The target is a DUF2007 domain-containing protein from a Bacillota bacterium.

Target sequence: MRDNRKDELVTLIEVDTLVRADLIRSILQGSGIPSYIPDEGFGSAYGGVFGLKIKVRREDLAKAREVLEGKS

Starting nanobody, numbered sequentially along the chain: QVQLQESGGGLVQAGGSLRLSCAASGGTSSFNILGWFRQAPGKEREFVAASQKRRGKTYYADSVRGRFTISRDNAKNTVYLEMNSLKPEDTAVYYCAATYIRVSDSSPSTVEMFWGQGTQVTVSS

Here is the predicted structure of the unmutated complex.
């Protein structure tokens, strides 16, 4: 079996508002790291908490963490 | 508790320039990002620019890249947004935000945001 870990998406961080997601994704984009949010559950933020999982490719996880904490 | 005070907004013609300031005070050195967001009428608040405290890295939304410059004066704990080549679609209330991000592989990650009251930028055509 060929292990295609490059295609595996892993959760980097979970946030509960679109504004927080926008910030995180913009930082990742500015560092050349693609990010993905499952589209399920995008609704009005009013009356509920989003469970927005910001995912990256497995190979990008360590770098993404460093970028968000300002280490790179 | 951090407090953020924006200033520098106003009315400017398309193609013009403005410089926004945001002074942070109130006893928190824990935030690692100072940035700007904006909200146009009837729209969601969106990211504009951010400056990370460590290494001075900066990030921009695609819509403002090359036109806006974020900078920081650490001695004054102040962040600036220099806005050039302004367009009518840049019209919005601009909010300063102080953000603390901690990412951990063994506990829930944290994203805490503190907001200023906003300053209006209006770009006439």
């Amino acid at each position: 079996m060929r292990d295609n870990r490059k295609d595996e998406l892993v959760t980097l961080i979970e946030v509960d508002t679109l504004v927080r997601a926008d910030l995180i994704r913009s930082i990742l984009q500015g560092s050349g790291i693609p990010s993905y949010i499952p589209d399920e559950g995008f609704g009005s933020a009013y009356g509920g908490v989003f469970g927005l999982k910001i995912k990256v490719r497995r190979e990008d996880l360590a770098k993404a963490r460093e970028v968000l904490e300002g280490k790179s | 508790q951090v407090q953020l005070q924006e200033s520098g907004g106003g009315l400017v013609q398309a193609g013009g320039s403005l410089r926004l300031s945001c002074a942070a005070s109130g006893g928190t050195s824990s935030f690692n990002i100072l940035g700007w967001f904006r909200q146009a009428p009837g729209k969601e608040r969106e990211f504009v620019a951010a400056s990370q405290k460590r290494r001075g890295k900066t990030y921009y939304a695609d819509s403002v890249r090359g036109r806006f410059t974020i900078s920081r004066d650490n001695a004054k704990n102040t962040v600036y947004l220099e806005m050039n080549s302004l367009k009518p679609e840049d019209t919005a209330v601009y909010y300063c935000a102080a953000t603390y991000i901690r990412v951990s592989d063994s506990s829930p990650s944290t994203v805490e945001m503190f907001w200023g009251q906003g300053t209006q930028v209006t770009v006439s055509s």

All structures and changes in binding described here are predictions, and none has been measured.

The first mutant, R55G/Y59M/T99R/V111T, ranks far worse than the starting design. It yields no reliable complex, so only the old contacts are known. Y59 in CDR2 lies against target I27 and G30, while in CDR3 T99 meets target L23 and V111 meets target V15 and R20. A charged arginine may be a poor partner for the leucine, but no substitution is tested alone.

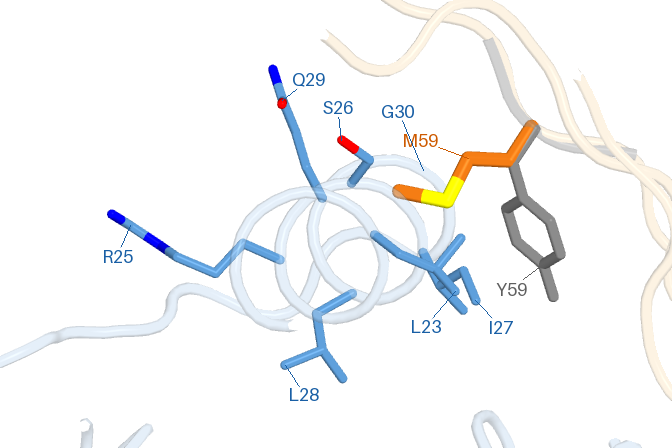
Y59M with target S26, I27 and G30, showing the old side chain in gray, the new one in orange and target residues in blue. In every panel, a dashed line is a polar contact in that particular model; the text follows the consensus of the predictions, so the two can differ.

K57S/D105Q/S109L is a poorer predicted binder. In CDR3, L109 keeps the contact with target I13 and also reaches target L68. However, K57 in CDR2 and D105 in CDR3 had light contacts with target S31 and R65, respectively, that their replacements lose. Nanobody M113 also shifts from target V19 to L23. The extra hydrophobic contact evidently does not compensate for the other changes.

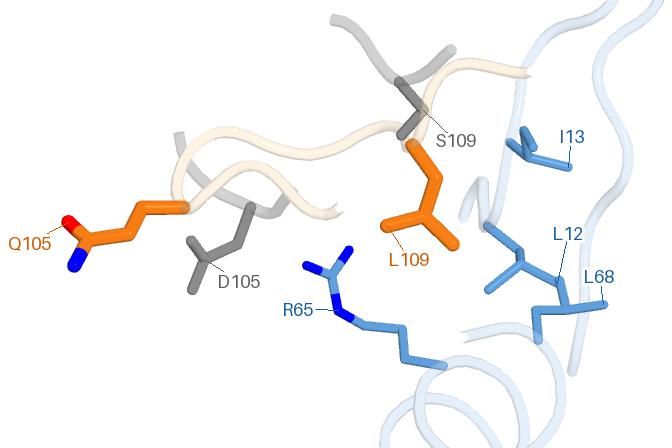
S109L and D105Q with target I13, R65 and L68.

With Y59Q/S109Y/M113E, predicted affinity is much lower, and no dependable binding mode emerges. The mutant removes the ring beside target I27, puts a bulky one where a serine met target I13, and replaces the CDR3 methionine resting on target V19 and R20. Glutamate could in principle pair with that arginine, but would be a poor cover for the valine.

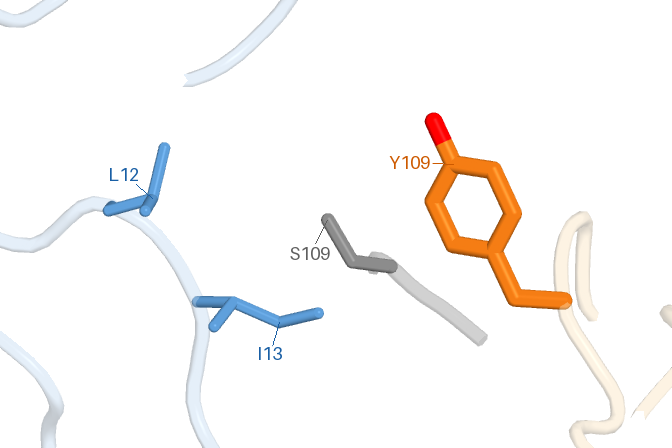
S109Y with target L12 and I13.

Q52S/R55L/Y59I, all in CDR2, ranks far worse and cannot be placed on the target with confidence. In the starting design, Q52 hydrogen-bonds to the backbone of target V67 and L68, which serine may be too short to reach. The Y59 ring is lost as well, whereas R55 had no lasting contact to give up.

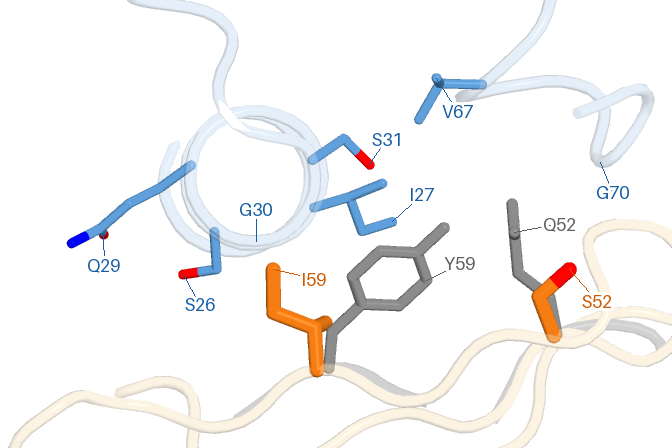
Y59I and Q52S with target I27, G30 and V67.

The modelled interface deteriorates with R54P/Y59E/R102E. E59 still meets target I27 and G30, but P54 only grazes target G70, against which the arginine packed. In CDR3, E102 stays at the fringe of target E69, now with a like charge. Reduced packing, charge repulsion and a carboxylate beside an isoleucine could each contribute.

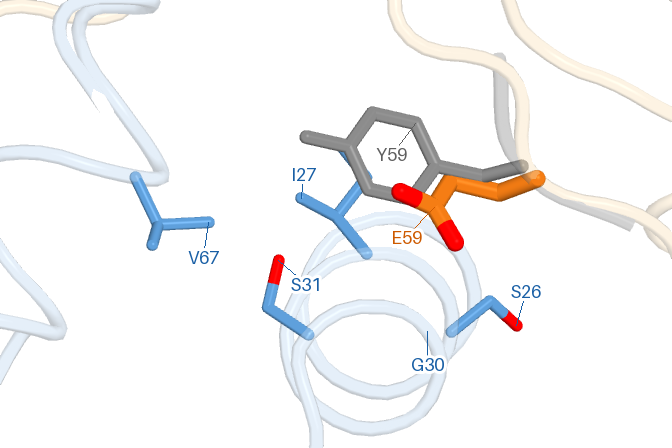
Y59E with target S26, I27 and G30.

S29D/R55L/K57R is predicted to be advantageous and becomes the current lead. L55 and R57 both settle against S72, the target's last residue, where R55 made no stable contact and K57 only brushed target S31. D29 in CDR1 stays clear of the target. The gain plausibly comes from CDR2 engaging the target's tail, and it suggests that R55L alone does not explain the earlier Q52S/R55L/Y59I result.

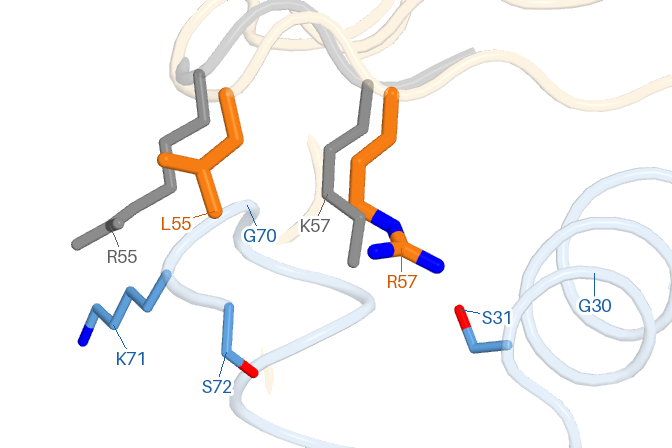
R55L and K57R with target S31, G70 and S72.

Against this lead, N32E/Y59F/V103A/S104R ranks far worse, with no trustworthy model of the complex. V103 in CDR3 packs against target R65 and L68, and alanine would fill less of that space. The new E32 and R104 could face like charges at target E69 and R65, respectively. Y59F removes only a hydroxyl, and its share of the loss is unknown.

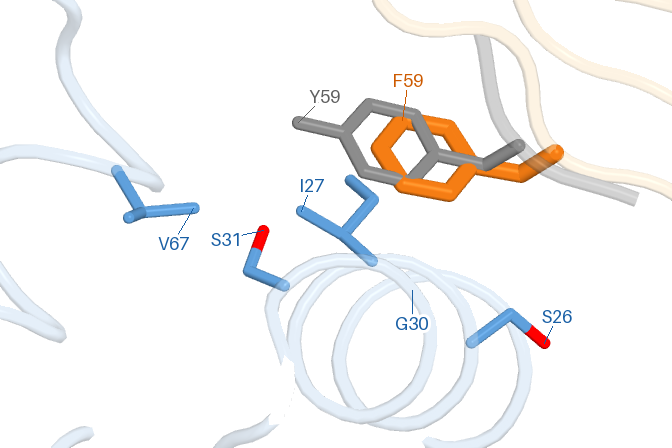
Y59F with target I27, G30 and S31.

T99E/S104W/M113W is predicted to be severely damaging, leaving the binding mode unresolved. It puts a charge at the position facing target L23, and large indole rings where S104 skimmed target R65 and M113 covered target V19 and R20. Burial of the charge and crowding are both possible causes.

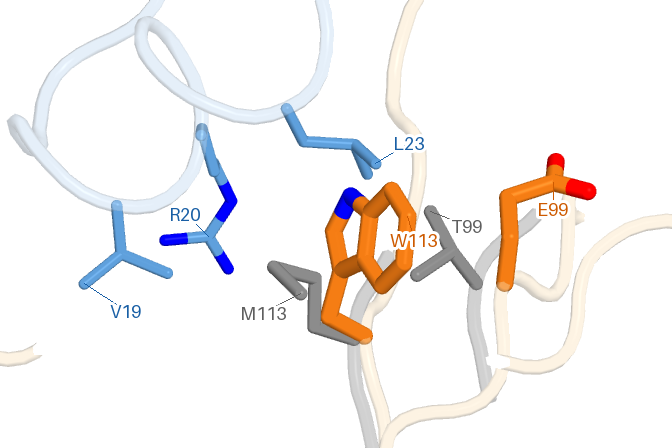
M113W and T99E with target V19, R20 and L23.

The single substitution T99V gives a better predicted binder and is carried forward. Valine meets target L23 just as threonine did, with a methyl group in place of the hydroxyl. A nonpolar partner probably suits this leucine, which would also fit the poor showing of the mutants containing R99 or E99. Elsewhere, nanobody D62 gains a hydrogen bond to target Q29, while V111 and M113 lose touch with target I13 and V19, respectively.

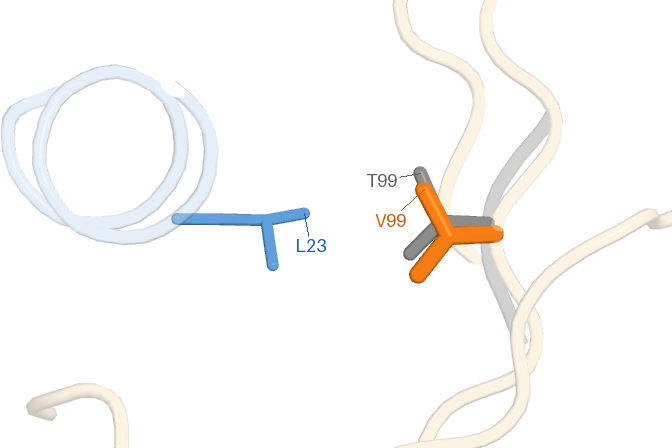
T99V with target L23.

Predicted affinity is far lower for R57Y/I101L/V103G than for the current lead, and its placement is uncertain. R57 had been hydrogen-bonding to the backbone of target S72, and I101 in CDR3 had been resting on target I24 and L68. Leucine changes the shape of that contact, while glycine removes the side chain beside target R65 and L68 and may loosen the loop.

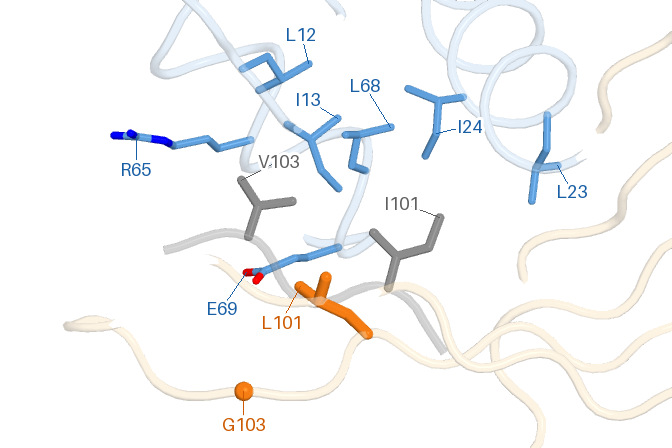
I101L and V103G with target I24, R65 and L68.

R102H/V111Q/M113A, confined to CDR3, ranks far worse and produces no convincing complex. R102 is peripheral, but V111 and M113 both pack against target R20, and V111 adds a backbone hydrogen bond to it. Making one polar and shortening the other may strip the nonpolar cover from the arginine's long side chain.

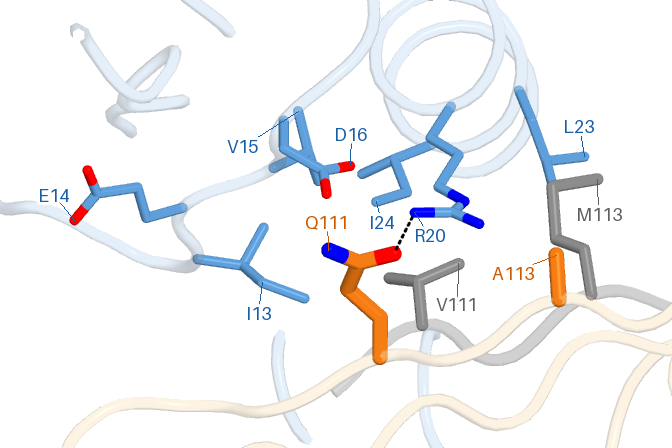
V111Q and M113A with target V15, R20 and L23.

R54W/Y59M/V103H/M113H is a much poorer predicted binder, without a credible bound arrangement. In the current lead, R54 hydrogen-bonds to the backbone of target G70 and K71, which tryptophan is unlikely to reproduce. The mutant also removes the Y59 ring and puts polar histidines at the packing sites on target L68 and R20, so the cause cannot be narrowed down.

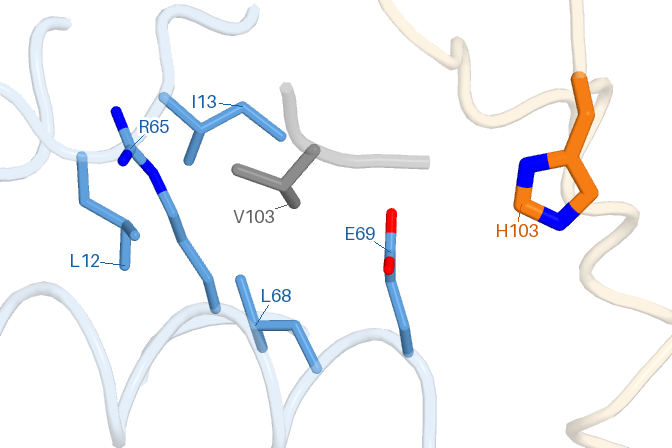
V103H with target R65, L68 and E69.

For R54I/R57P/I101T/S104L the ranking is far worse, and the model finds no reliable fit. Both CDR2 arginines that bond to the backbone of the target's tail are replaced by side chains unable to donate hydrogen bonds. Threonine also offers target I24 and L68 less hydrophobic surface than I101 did. S104 had only a marginal contact with target R65.

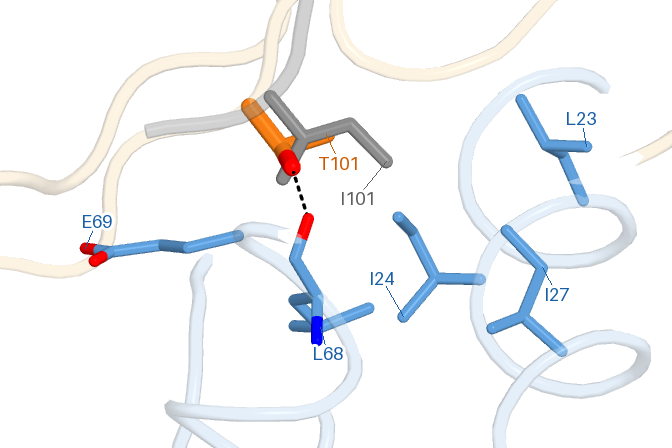
I101T with target I24, I27 and L68.

Q52L/S104A/V111I lowers predicted affinity. L52 cannot make the glutamine's hydrogen bond to the backbone of target V67 and only brushes that region. I111 reaches target I13 and still packs against R20, but loses its backbone hydrogen bond there, while A104 remains marginal. Nanobody Y59 gains a hydrogen bond to target S31, and D105 stops packing against target R65. The lost bonds may outweigh the gains.

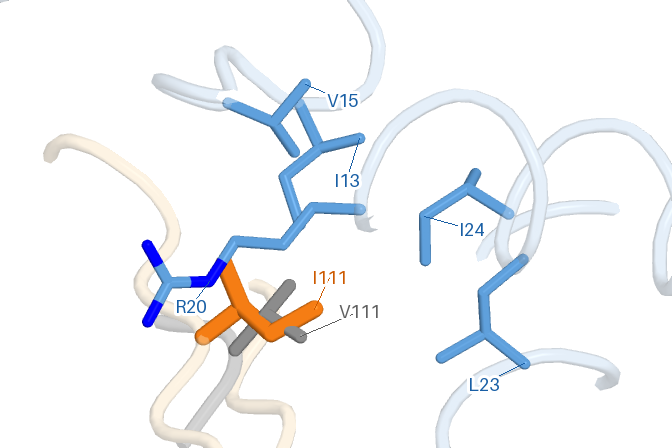
V111I with target I13, V15 and R20.

T110S in CDR3 is predicted to be tolerated, ranking about level with the current lead, and is not kept. Either side chain only skims target I13, so the missing methyl group probably matters little. Nanobody D105 loses its packing against target R65 without an evident cost.

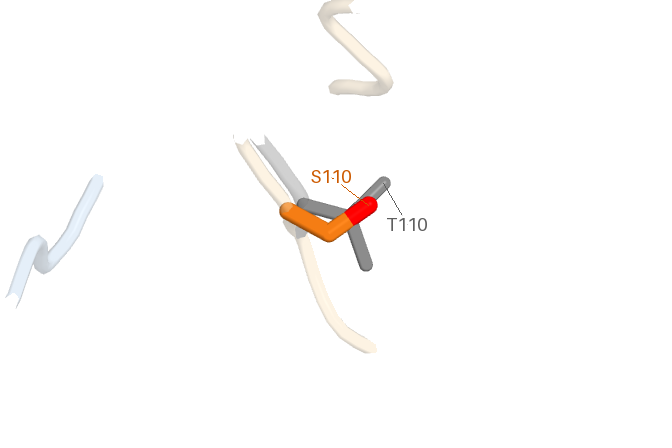
T110S, with no target residue near enough to be drawn.

I33N/I101V/V103I ranks far worse, and no binding mode is predicted with confidence. The CDR3 substitutions are conservative, shrinking the side chain on target I24 and L68 and enlarging the one on target R65 and L68. That fit may be sensitive to size. Alternatively, I33 in CDR1, which lightly touches target I27, may support the nanobody's loops in a way asparagine cannot.

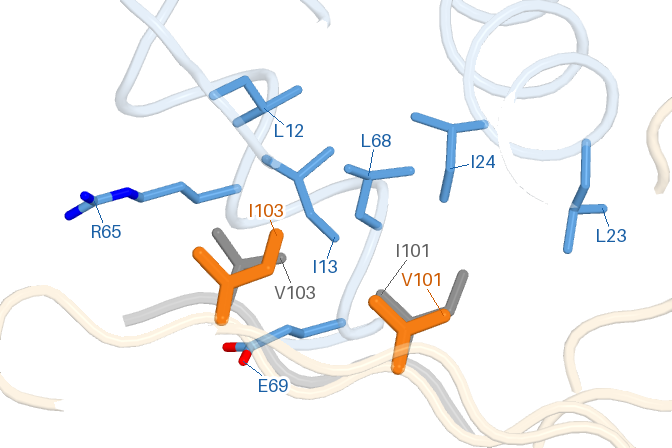
V103I and I101V with target I24, R65 and L68.

The modelled interface improves with S30R/N32D/G56D/D105P, which becomes the current lead. P105 keeps the packing against target R65 but gives up the aspartate's salt bridge. R30 and D56 make no lasting target contact, and D32 is peripheral, near target E69 and G70. CDR2 readjusts: R54 bonds to the backbone of target E69 and packs against G70, and L55 reaches target V67. Meanwhile, R57 and D62 lose their hydrogen bonds to target S72 and Q29, respectively. Proline may stiffen CDR3, but the contacts do not clearly explain the gain.

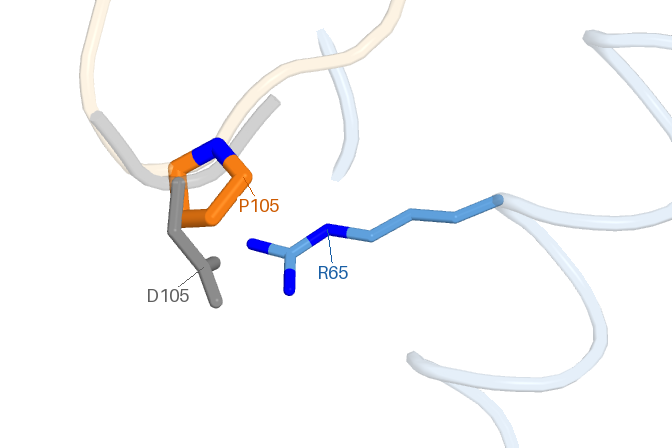
D105P with target R65.

This is the best design overall. It carries S29D, S30R, N32D, R55L, G56D, K57R, T99V and D105P, ranks far better than the start and has a confidently predicted interface.

Final sequence: QVQLQESGGGLVQAGGSLRLSCAASGGTDRFDILGWFRQAPGKEREFVAASQKRLDRTYYADSVRGRFTISRDNAKNTVYLEMNSLKPEDTAVYYCAAVYIRVSPSSPSTVEMFWGQGTQVTVSS

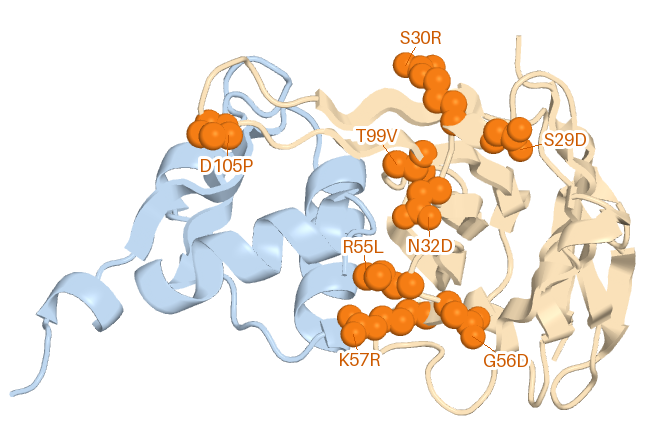
The final complex, with the target in pale blue, the nanobody in pale orange and side chains that differ from the start as orange spheres.

The predictions favor nonpolar cover for the target helix running from V19 to I27. Nanobody framework residues F37, F47 and W115 provide it throughout, along with Y59 on target I27 and G30. A small hydrophobic side chain at 99, facing target L23, is the only improvement shown by a single substitution. In CDR3, the models favor keeping I101 and V103 against target L68 and its neighbors, and V111 and M113 against target R20, including the backbone hydrogen bonds of V103 and V111.

At the target's C-terminal end, the favored CDR2 has hydrogen-bond donors Q52 and R54 for the backbone and L55 for packing, with R57 bonding to target S31. Position 110 accepts serine or threonine, and the salt bridge at 105 appears dispensable. The predictions argue against charge at 99, removing the CDR2 donors, and replacing Y59, I101, V103, V111 or M113, although each of these was tested only alongside other substitutions.